Researcher: This site asks a binder to cover exposed hydrophobic side chains on helices while accommodating the polar and charged groups around them. The target is an amidohydrolase from Mycobacteriaceae, possibly just one domain of it, and the binder is a nanobody.

The target sequence: MTVGIGLAGVHVLRGRDEGDSFQQGYELGRRVVHLVEDGTSPQTACETMVWADQIGRGARYSRAEVQARTAGCLEAVSDVTER

The starting nanobody: QVQLVESGGGLVQAGGSLRLSCAASGRTSGILAVGWFRQAPGKERESVAAIDFLLDSPHYADSVKGRFTISRDNSKNTVYLQMNSLKPEDTAVYYCAALVRRSGPYPGTTDYWGQGTQVTVSS

Co-folded model of the target and the binder:
Amino acid sequence: MTVGIGLAGVHVLRGRDEGDSFQQGYELGRRVVHLVEDGTSPQTACETMVWADQIGRGARYSRAEVQARTAGCLEAVSDVTER
Amino acid sequence: QVQLVESGGGLVQAGGSLRLSCAASGRTSGILAVGWFRQAPGKERESVAAIDFLLDSPHYADSVKGRFTISRDNSKNTVYLQMNSLKPEDTAVYYCAALVRRSGPYPGTTDYWGQGTQVTVSS
């Protein structure tokens, strides 16, 4: 069980749209892995891409959506650079 | 530590063109992206376009795709917004903003904003 893992403890990521945001962030992270390997901090790269992506979508993401997108991005970078 | 100055605004007839400039000064080596935003009277500020400096990729809101082009000139630390096929709905104060790498032990970003330039599109 997931998010809903009903599980106590992960209430900030509750709700269906956070999963979509996480996946969209993950896709952004895959695009910047080489920049992290070249020394750009993952946090900096991911915040930058989420900021630019929000603008390109004409969107005003909520704080929770920004956090989820950033988390997805960081996970993608971690999955590729650290395996 | 980064200052941004917009220029190039003015009055133009519908169907016309303008080019806005966002000139950055100060510690510009930390700039990671530049974006354009606009605000019309009585409306919320909305995003228009951005260029990230990580992948050098442009990003456009749907309302301006195909009409506006963002670009940069590294030799002058300036980002441009070329606005073609202007409509009265594009009338607004246009602001640029820069996302800058945060220095020190806490990685991440912070932002800086310009003062804005007025664009007025008459029918």

Modeller: Every structure here is computed, and every verdict on binding comes from a prediction of the interface, not a measurement. Numbering runs sequentially along each chain rather than following an antibody scheme, and all mutations are in the binder.

Researcher: What does p.Asp52Glu do in CDR2?

Modeller: It is predicted to be neutral, so the parent sequence stays. Aspartate rests against target Met49, and the longer glutamate also reaches target Ala52. Nearby, binder Leu55 gains target Leu35 while binder Leu54 loses Met49, so the changes may cancel.

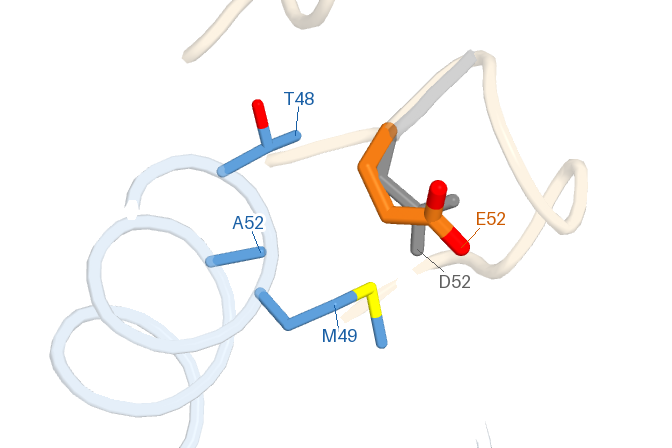
Mutation p.Asp52Glu, with the old binder laid onto the new pose, shows the old side chain in gray, the new in orange and target Thr48, Met49 and Ala52 in blue. Throughout, dashed lines are the polar contacts of just the one model drawn; the text follows the consensus of the predictions, so the two can differ.

Researcher: And with CDR3 changes added, as p.Asp52Glu/p.Pro107Asp/p.Gly108Arg/p.Asp111Lys?

Modeller: This mutant comes out ahead in the prediction and becomes the parent sequence. Binder Glu52 again reaches target Ala52. Asp107 trades proline's contact with target Gln43 for hydrogen bonds to target Ser41 and, through its backbone, Thr44. Arg108 gives up glycine's backbone bond to Thr44 but meets Gln43 and forms a salt bridge with target Glu47. Lys111 lies against target Trp51, where aspartate had no steady contact. Better charge pairing plausibly helps, but no single mutation can take the credit.

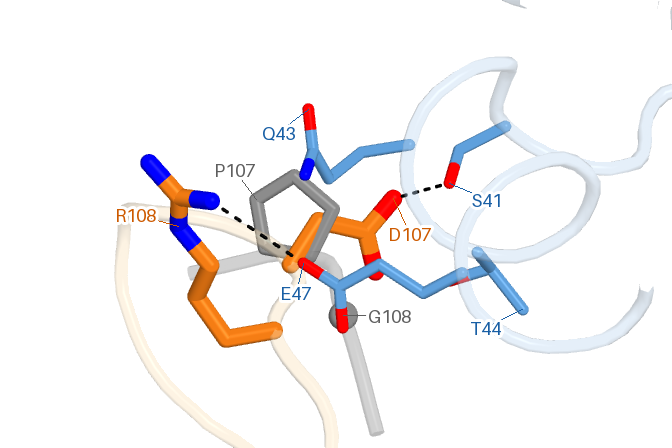
Mutations p.Pro107Asp/p.Gly108Arg with target Ser41, Gln43, Thr44 and Glu47.

Researcher: How does p.Ala50Pro fare in CDR2?

Modeller: It scores far below the parent sequence. Alanine sits against target Ala52 and Ile55, whereas the mutant cannot be placed reliably. Proline removes a backbone NH and may distort the strand that presents this surface.

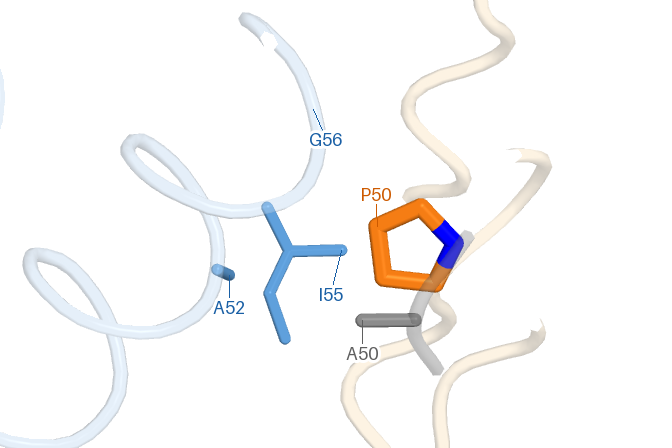
Mutation p.Ala50Pro with target Ala52, Ile55 and Gly56.

Researcher: What about p.Gly35Phe in CDR1?

Modeller: Predicted binding is much weaker. Glycine only grazes target Trp51 and Ile55, and phenylalanine gives no dependable complex. There is probably too little room for a ring.

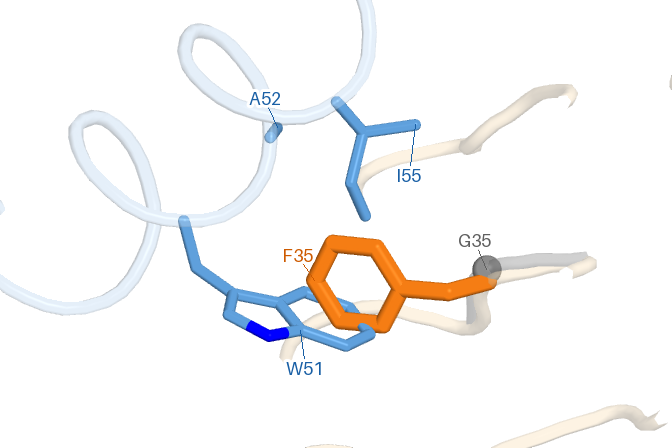
Mutant p.Gly35Phe laid onto the earlier pose, with target Trp51, Ala52 and Ile55.

Researcher: And p.Leu32Ile, also in CDR1?

Modeller: That is predicted to be strongly deleterious. Leucine touches target Thr44 and Thr48, but isoleucine keeps only Thr48. Binder Asp107 also loses its backbone bond to Thr44, and binder Ala97 and Thr109 lose packing against target Trp51 and Glu47, respectively. Branching nearer the backbone may disturb the neighbouring CDR3.

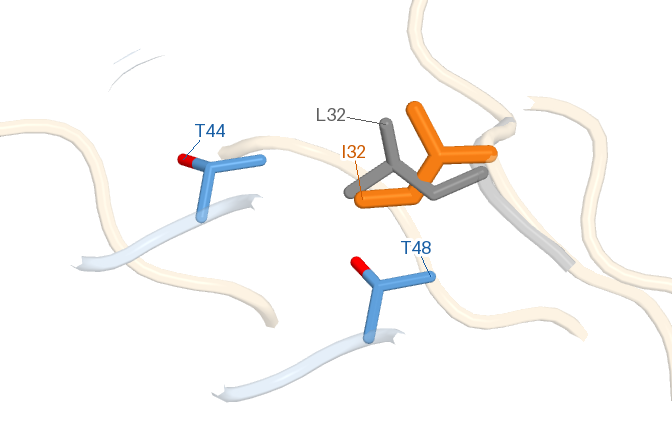
Mutation p.Leu32Ile with target Thr44 and Thr48.

Researcher: What happens with p.Gly35Glu?

Modeller: It falls far behind in the prediction, with no trustworthy pose. Where glycine skims target Trp51 and Ile55, glutamate would add both bulk and a charge that is probably costly to bury.

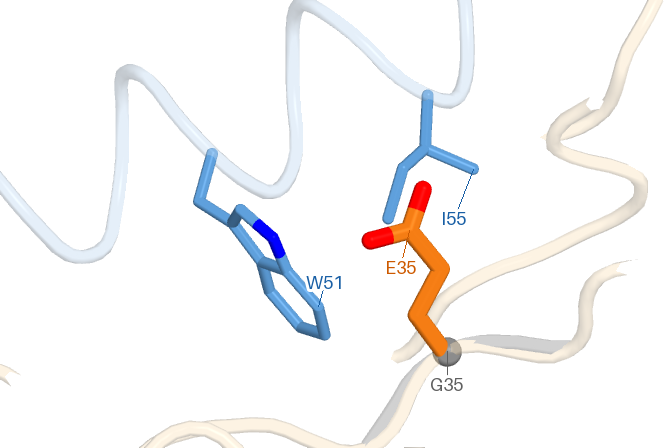
Mutant p.Gly35Glu laid onto the earlier pose, with target Trp51 and Ile55.

Researcher: What does p.Leu55Ser do in CDR2?

Modeller: Predicted binding is reduced. Leucine covers target Leu35 and Met49, while serine merely brushes Leu35. A small polar group likely leaves this hydrophobic patch exposed.

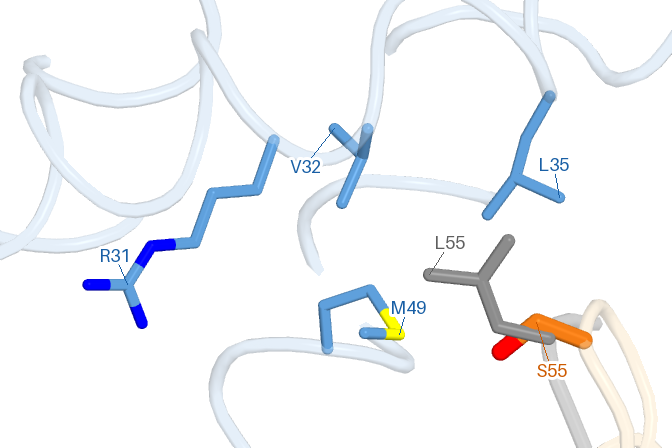
Mutation p.Leu55Ser with target Arg31, Val32, Leu35 and Met49.

Researcher: How about p.Ala50Val?

Modeller: Predicted binding is essentially unchanged, and alanine stays. Valine keeps target Ala52 and Ile55 and adds Trp51, but binder His59 loses its contact with target Ala52. The position seems to tolerate a slightly larger nonpolar group without profiting from it.

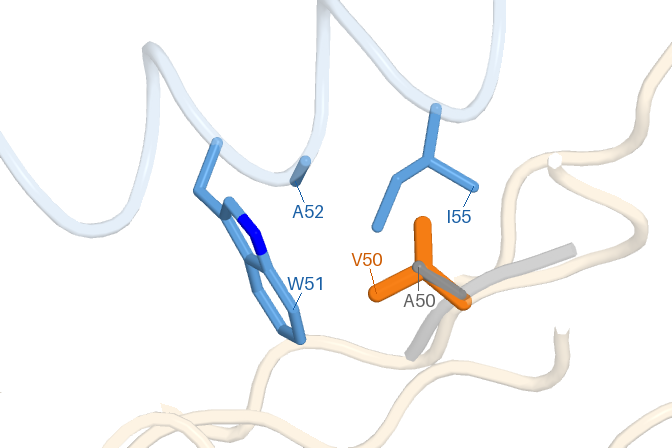
Mutation p.Ala50Val with target Trp51, Ala52 and Ile55.

Researcher: And p.Leu32Ala?

Modeller: It scores below the parent sequence. Alanine retains target Thr48 but no longer reaches Thr44. Binder Thr109 loses packing against target Glu47, although binder Leu54 regains target Met49. A methyl group probably offers too little to replace leucine's surface.

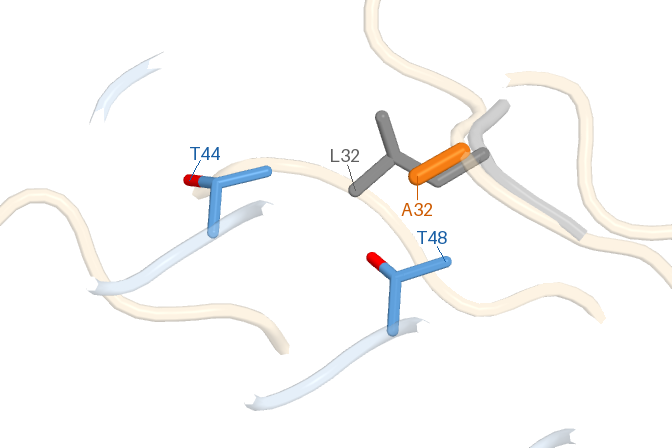
Mutation p.Leu32Ala with target Thr44 and Thr48.

Researcher: What about p.Leu32Asn?

Modeller: Predicted binding is improved, making this the parent sequence. Asparagine also lets go of target Thr44, but it adds a hydrogen bond to target Thr48 while still resting against it. Binder Arg101 and Thr109 now touch Thr44, though some contacts disappear, including binder Asp107's backbone bond to it. The amide may suit the threonine hydroxyl in a way that leucine, isoleucine and alanine cannot.

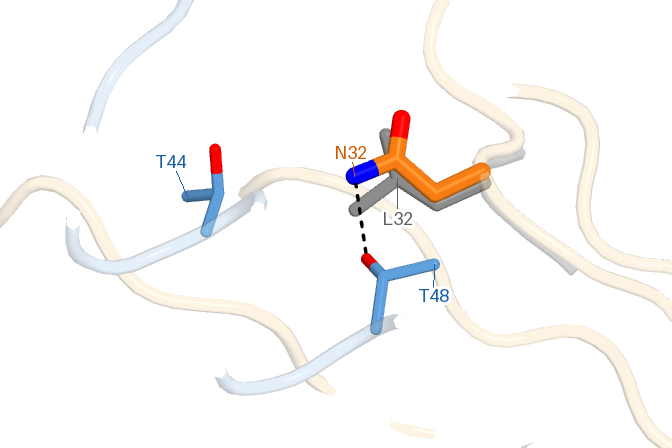
Mutation p.Leu32Asn with target Thr44 and Thr48.

Researcher: How does p.Tyr106Ile fare in CDR3?

Modeller: It scores above the parent sequence and is carried forward. Neither tyrosine nor isoleucine touches the target steadily, so the contacts do not explain the gain.

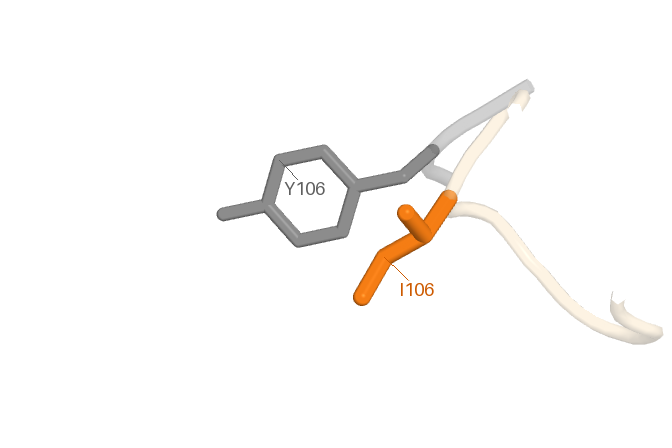
Mutation p.Tyr106Ile, with no target residue close enough to draw.

Researcher: What does p.Leu54Ala do in CDR2?

Modeller: Predicted binding is greatly reduced. Leucine spans target Ala45, Thr48 and Met49, whereas alanine touches only target Leu35. Losses extend elsewhere, including binder Glu52's contact with target Ala52 and binder Arg45's backbone bond to target Arg60. This suggests that leucine helps seat the binder against the helix.

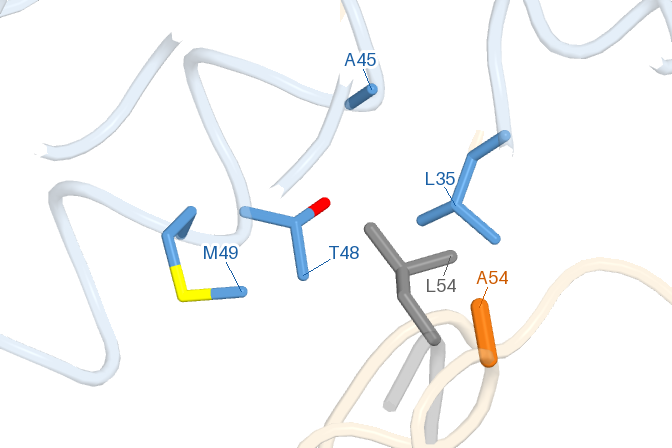
Mutation p.Leu54Ala with target Leu35, Ala45, Thr48 and Met49.

Researcher: And p.Asp107Glu?

Modeller: That mutant comes out behind in the prediction. Aspartate hydrogen-bonds to target Ser41, while glutamate makes only glancing contact with target Ser41, Gln43 and Thr44. The charge is the same, so the extra methylene probably misplaces the carboxylate.

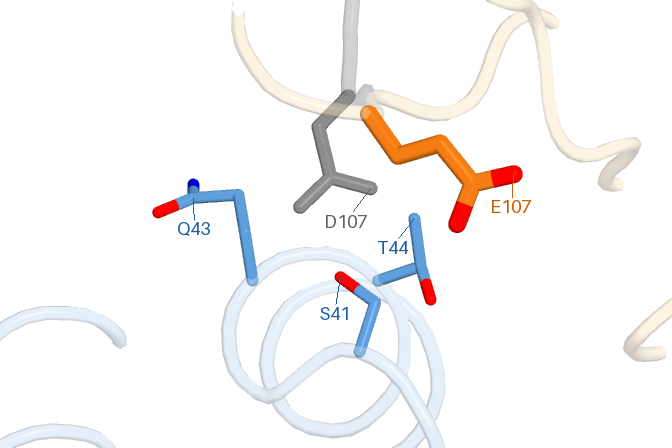
Mutation p.Asp107Glu with target Ser41, Gln43 and Thr44.

Researcher: What about p.Ala50Arg/p.Glu52Tyr/p.Leu54Ala/p.Ala98Phe, across CDR2 and CDR3?

Modeller: It scores far below the parent sequence and has no reliable pose. Binder Ala50, Glu52 and Leu54 normally cover target Ala45, Thr48, Met49, Ala52 and Ile55, while binder Ala98 has no steady contact. Since p.Leu54Ala alone is predicted to be very harmful, it may suffice, and the effects of the bulky replacements cannot be separated.

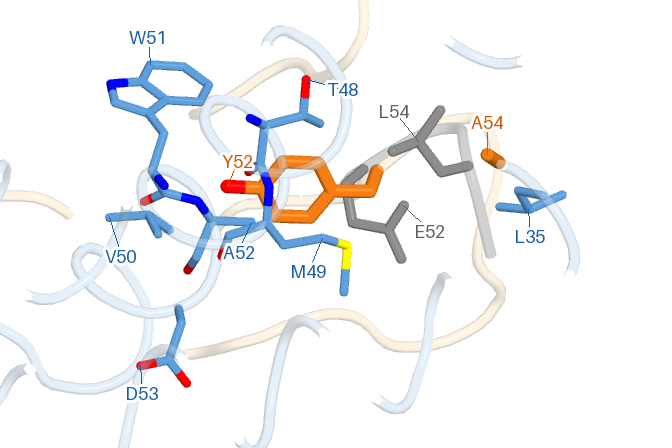
Mutations p.Glu52Tyr/p.Leu54Ala laid onto the earlier pose, with target Leu35, Thr48, Met49, Val50, Trp51, Ala52 and Asp53.

Researcher: How does p.Thr109Asn do in CDR3?

Modeller: It is predicted to be deleterious. Asparagine keeps threonine's contact with target Thr44 and its hydrogen bonds to target Glu47, adding bonds to the Thr44 backbone and target Thr48. However, binder Asn32 loses its bond to Thr48, binder Leu99 its packing there, and binder Lys111 its contact with target Trp51. The new hydrogen bonds seem to displace more useful interactions.

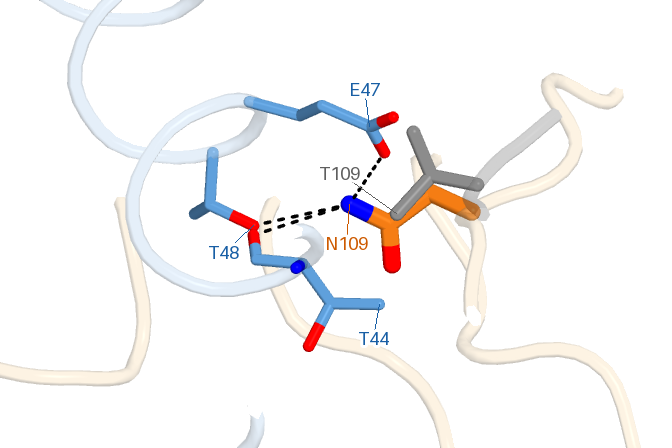
Mutation p.Thr109Asn with target Thr44, Glu47 and Thr48.

Researcher: And p.Lys111Ser?

Modeller: Predicted binding is far weaker. Lysine lies against target Trp51, serine makes no lasting contact, and binder Ala50 loses target Ala52. A long chain ending in a positive charge can suit an aromatic ring, though this mutant does not separate length from charge.

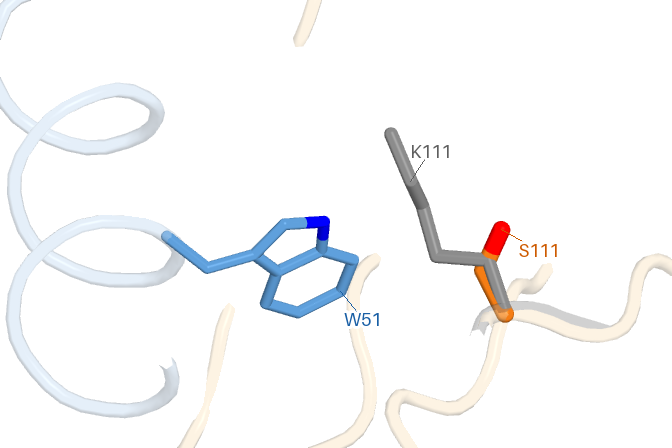
Mutation p.Lys111Ser with target Trp51.

Researcher: What happens with p.Val34Ile/p.Glu52Gln/p.Arg101Leu/p.Asp107Ala, spanning all three CDRs?

Modeller: The prediction puts it far behind, without a credible complex. In the parent sequence, Val34 grazes target Trp51, Glu52 touches target Met49 and Ala52, Arg101 meets target Thr44, and Asp107 bonds to target Ser41. Alanine's side chain cannot make that bond, but any of the mutations may contribute.

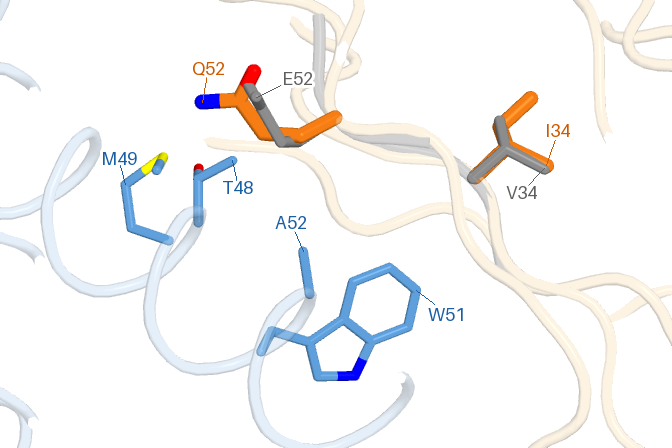
Mutations p.Val34Ile/p.Glu52Gln laid onto the earlier pose, with target Thr48, Met49, Trp51 and Ala52.

Researcher: What about p.Gly35Ile?

Modeller: It is predicted to be strongly deleterious. Glycine's light contact with target Trp51 and Ile55 gives way to an uncertain pose. Aromatic, acidic and aliphatic replacements all fare badly, which points to a lack of space or a backbone that needs glycine.

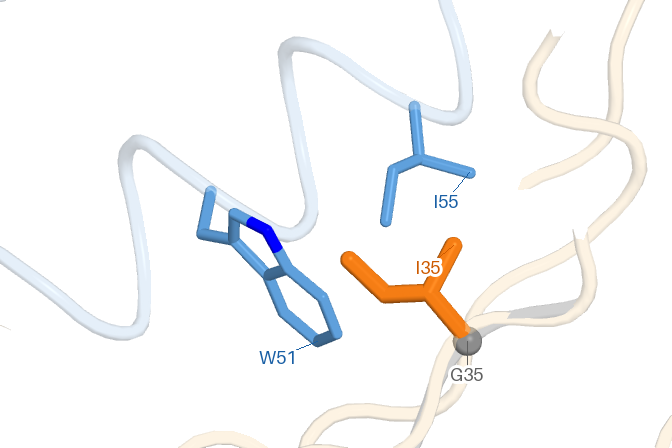
Mutant p.Gly35Ile laid onto the earlier pose, with target Trp51 and Ile55.

Researcher: And p.Glu52Asp/p.Asp107Pro/p.Arg108Gly/p.Lys111Val?

Modeller: Predicted binding is sharply reduced, and no convincing pose emerges. Three positions revert to their starting residues. The mutant shortens the side chain reaching target Met49 and Ala52, and replaces those that bond to target Ser41, pair with Glu47 and lie against Trp51. This supports their value as a group without ranking them.

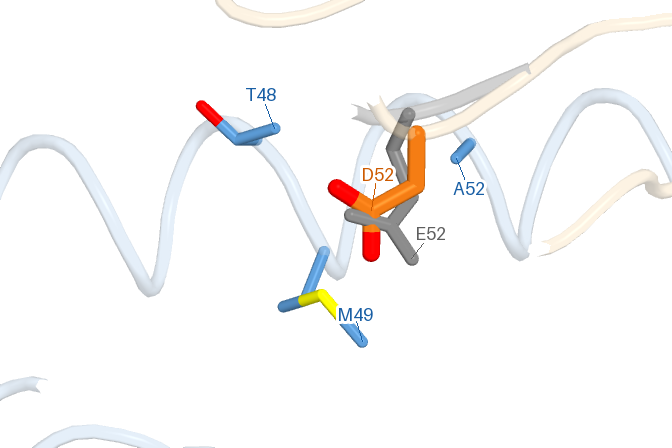
Mutation p.Glu52Asp, with the mutant laid onto the earlier pose, beside target Thr48, Met49 and Ala52.

Researcher: Which design is best overall?

Modeller: The one carrying p.Leu32Asn/p.Asp52Glu/p.Tyr106Ile/p.Pro107Asp/p.Gly108Arg/p.Asp111Lys. It scores far above the starting nanobody, and its interface is predicted with confidence.

Its sequence: QVQLVESGGGLVQAGGSLRLSCAASGRTSGINAVGWFRQAPGKERESVAAIEFLLDSPHYADSVKGRFTISRDNSKNTVYLQMNSLKPEDTAVYYCAALVRRSGPIDRTTKYWGQGTQVTVSS

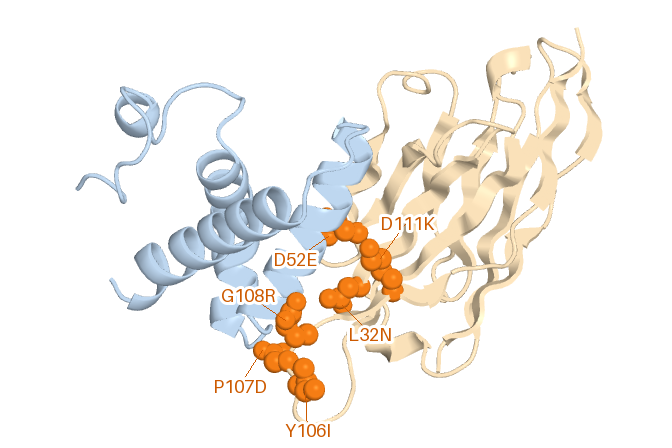
The whole final complex, with the target pale blue, the binder pale orange and side chains that differ from the start as orange spheres.

Researcher: So what does this target want from a binder?

Modeller: The predictions favor a close hydrophobic fit bordered by well-placed polar groups. Around target Trp51 and Ile55, they favor binder Gly35, a small nonpolar residue at 50 and the long Lys111, with binder Phe37 and Leu99 supplying further packing. Binder Leu54 and Leu55 cover the patch around target Met49.

At the polar edge, they favor binder Asn32 bonding to target Thr48, binder Asp107 to target Ser41, and binder Thr109 to target Glu47. Binder Arg108 also pairs with Glu47, though it is never varied alone, and binder Ile106 is preferred for no evident contact reason.

They disfavor bulk at binder position 35, proline at 50, isoleucine or alanine at 32, shortening at 54, 55 or 111, lengthening at 107, and extra hydrogen bonds that come at the expense of existing contacts.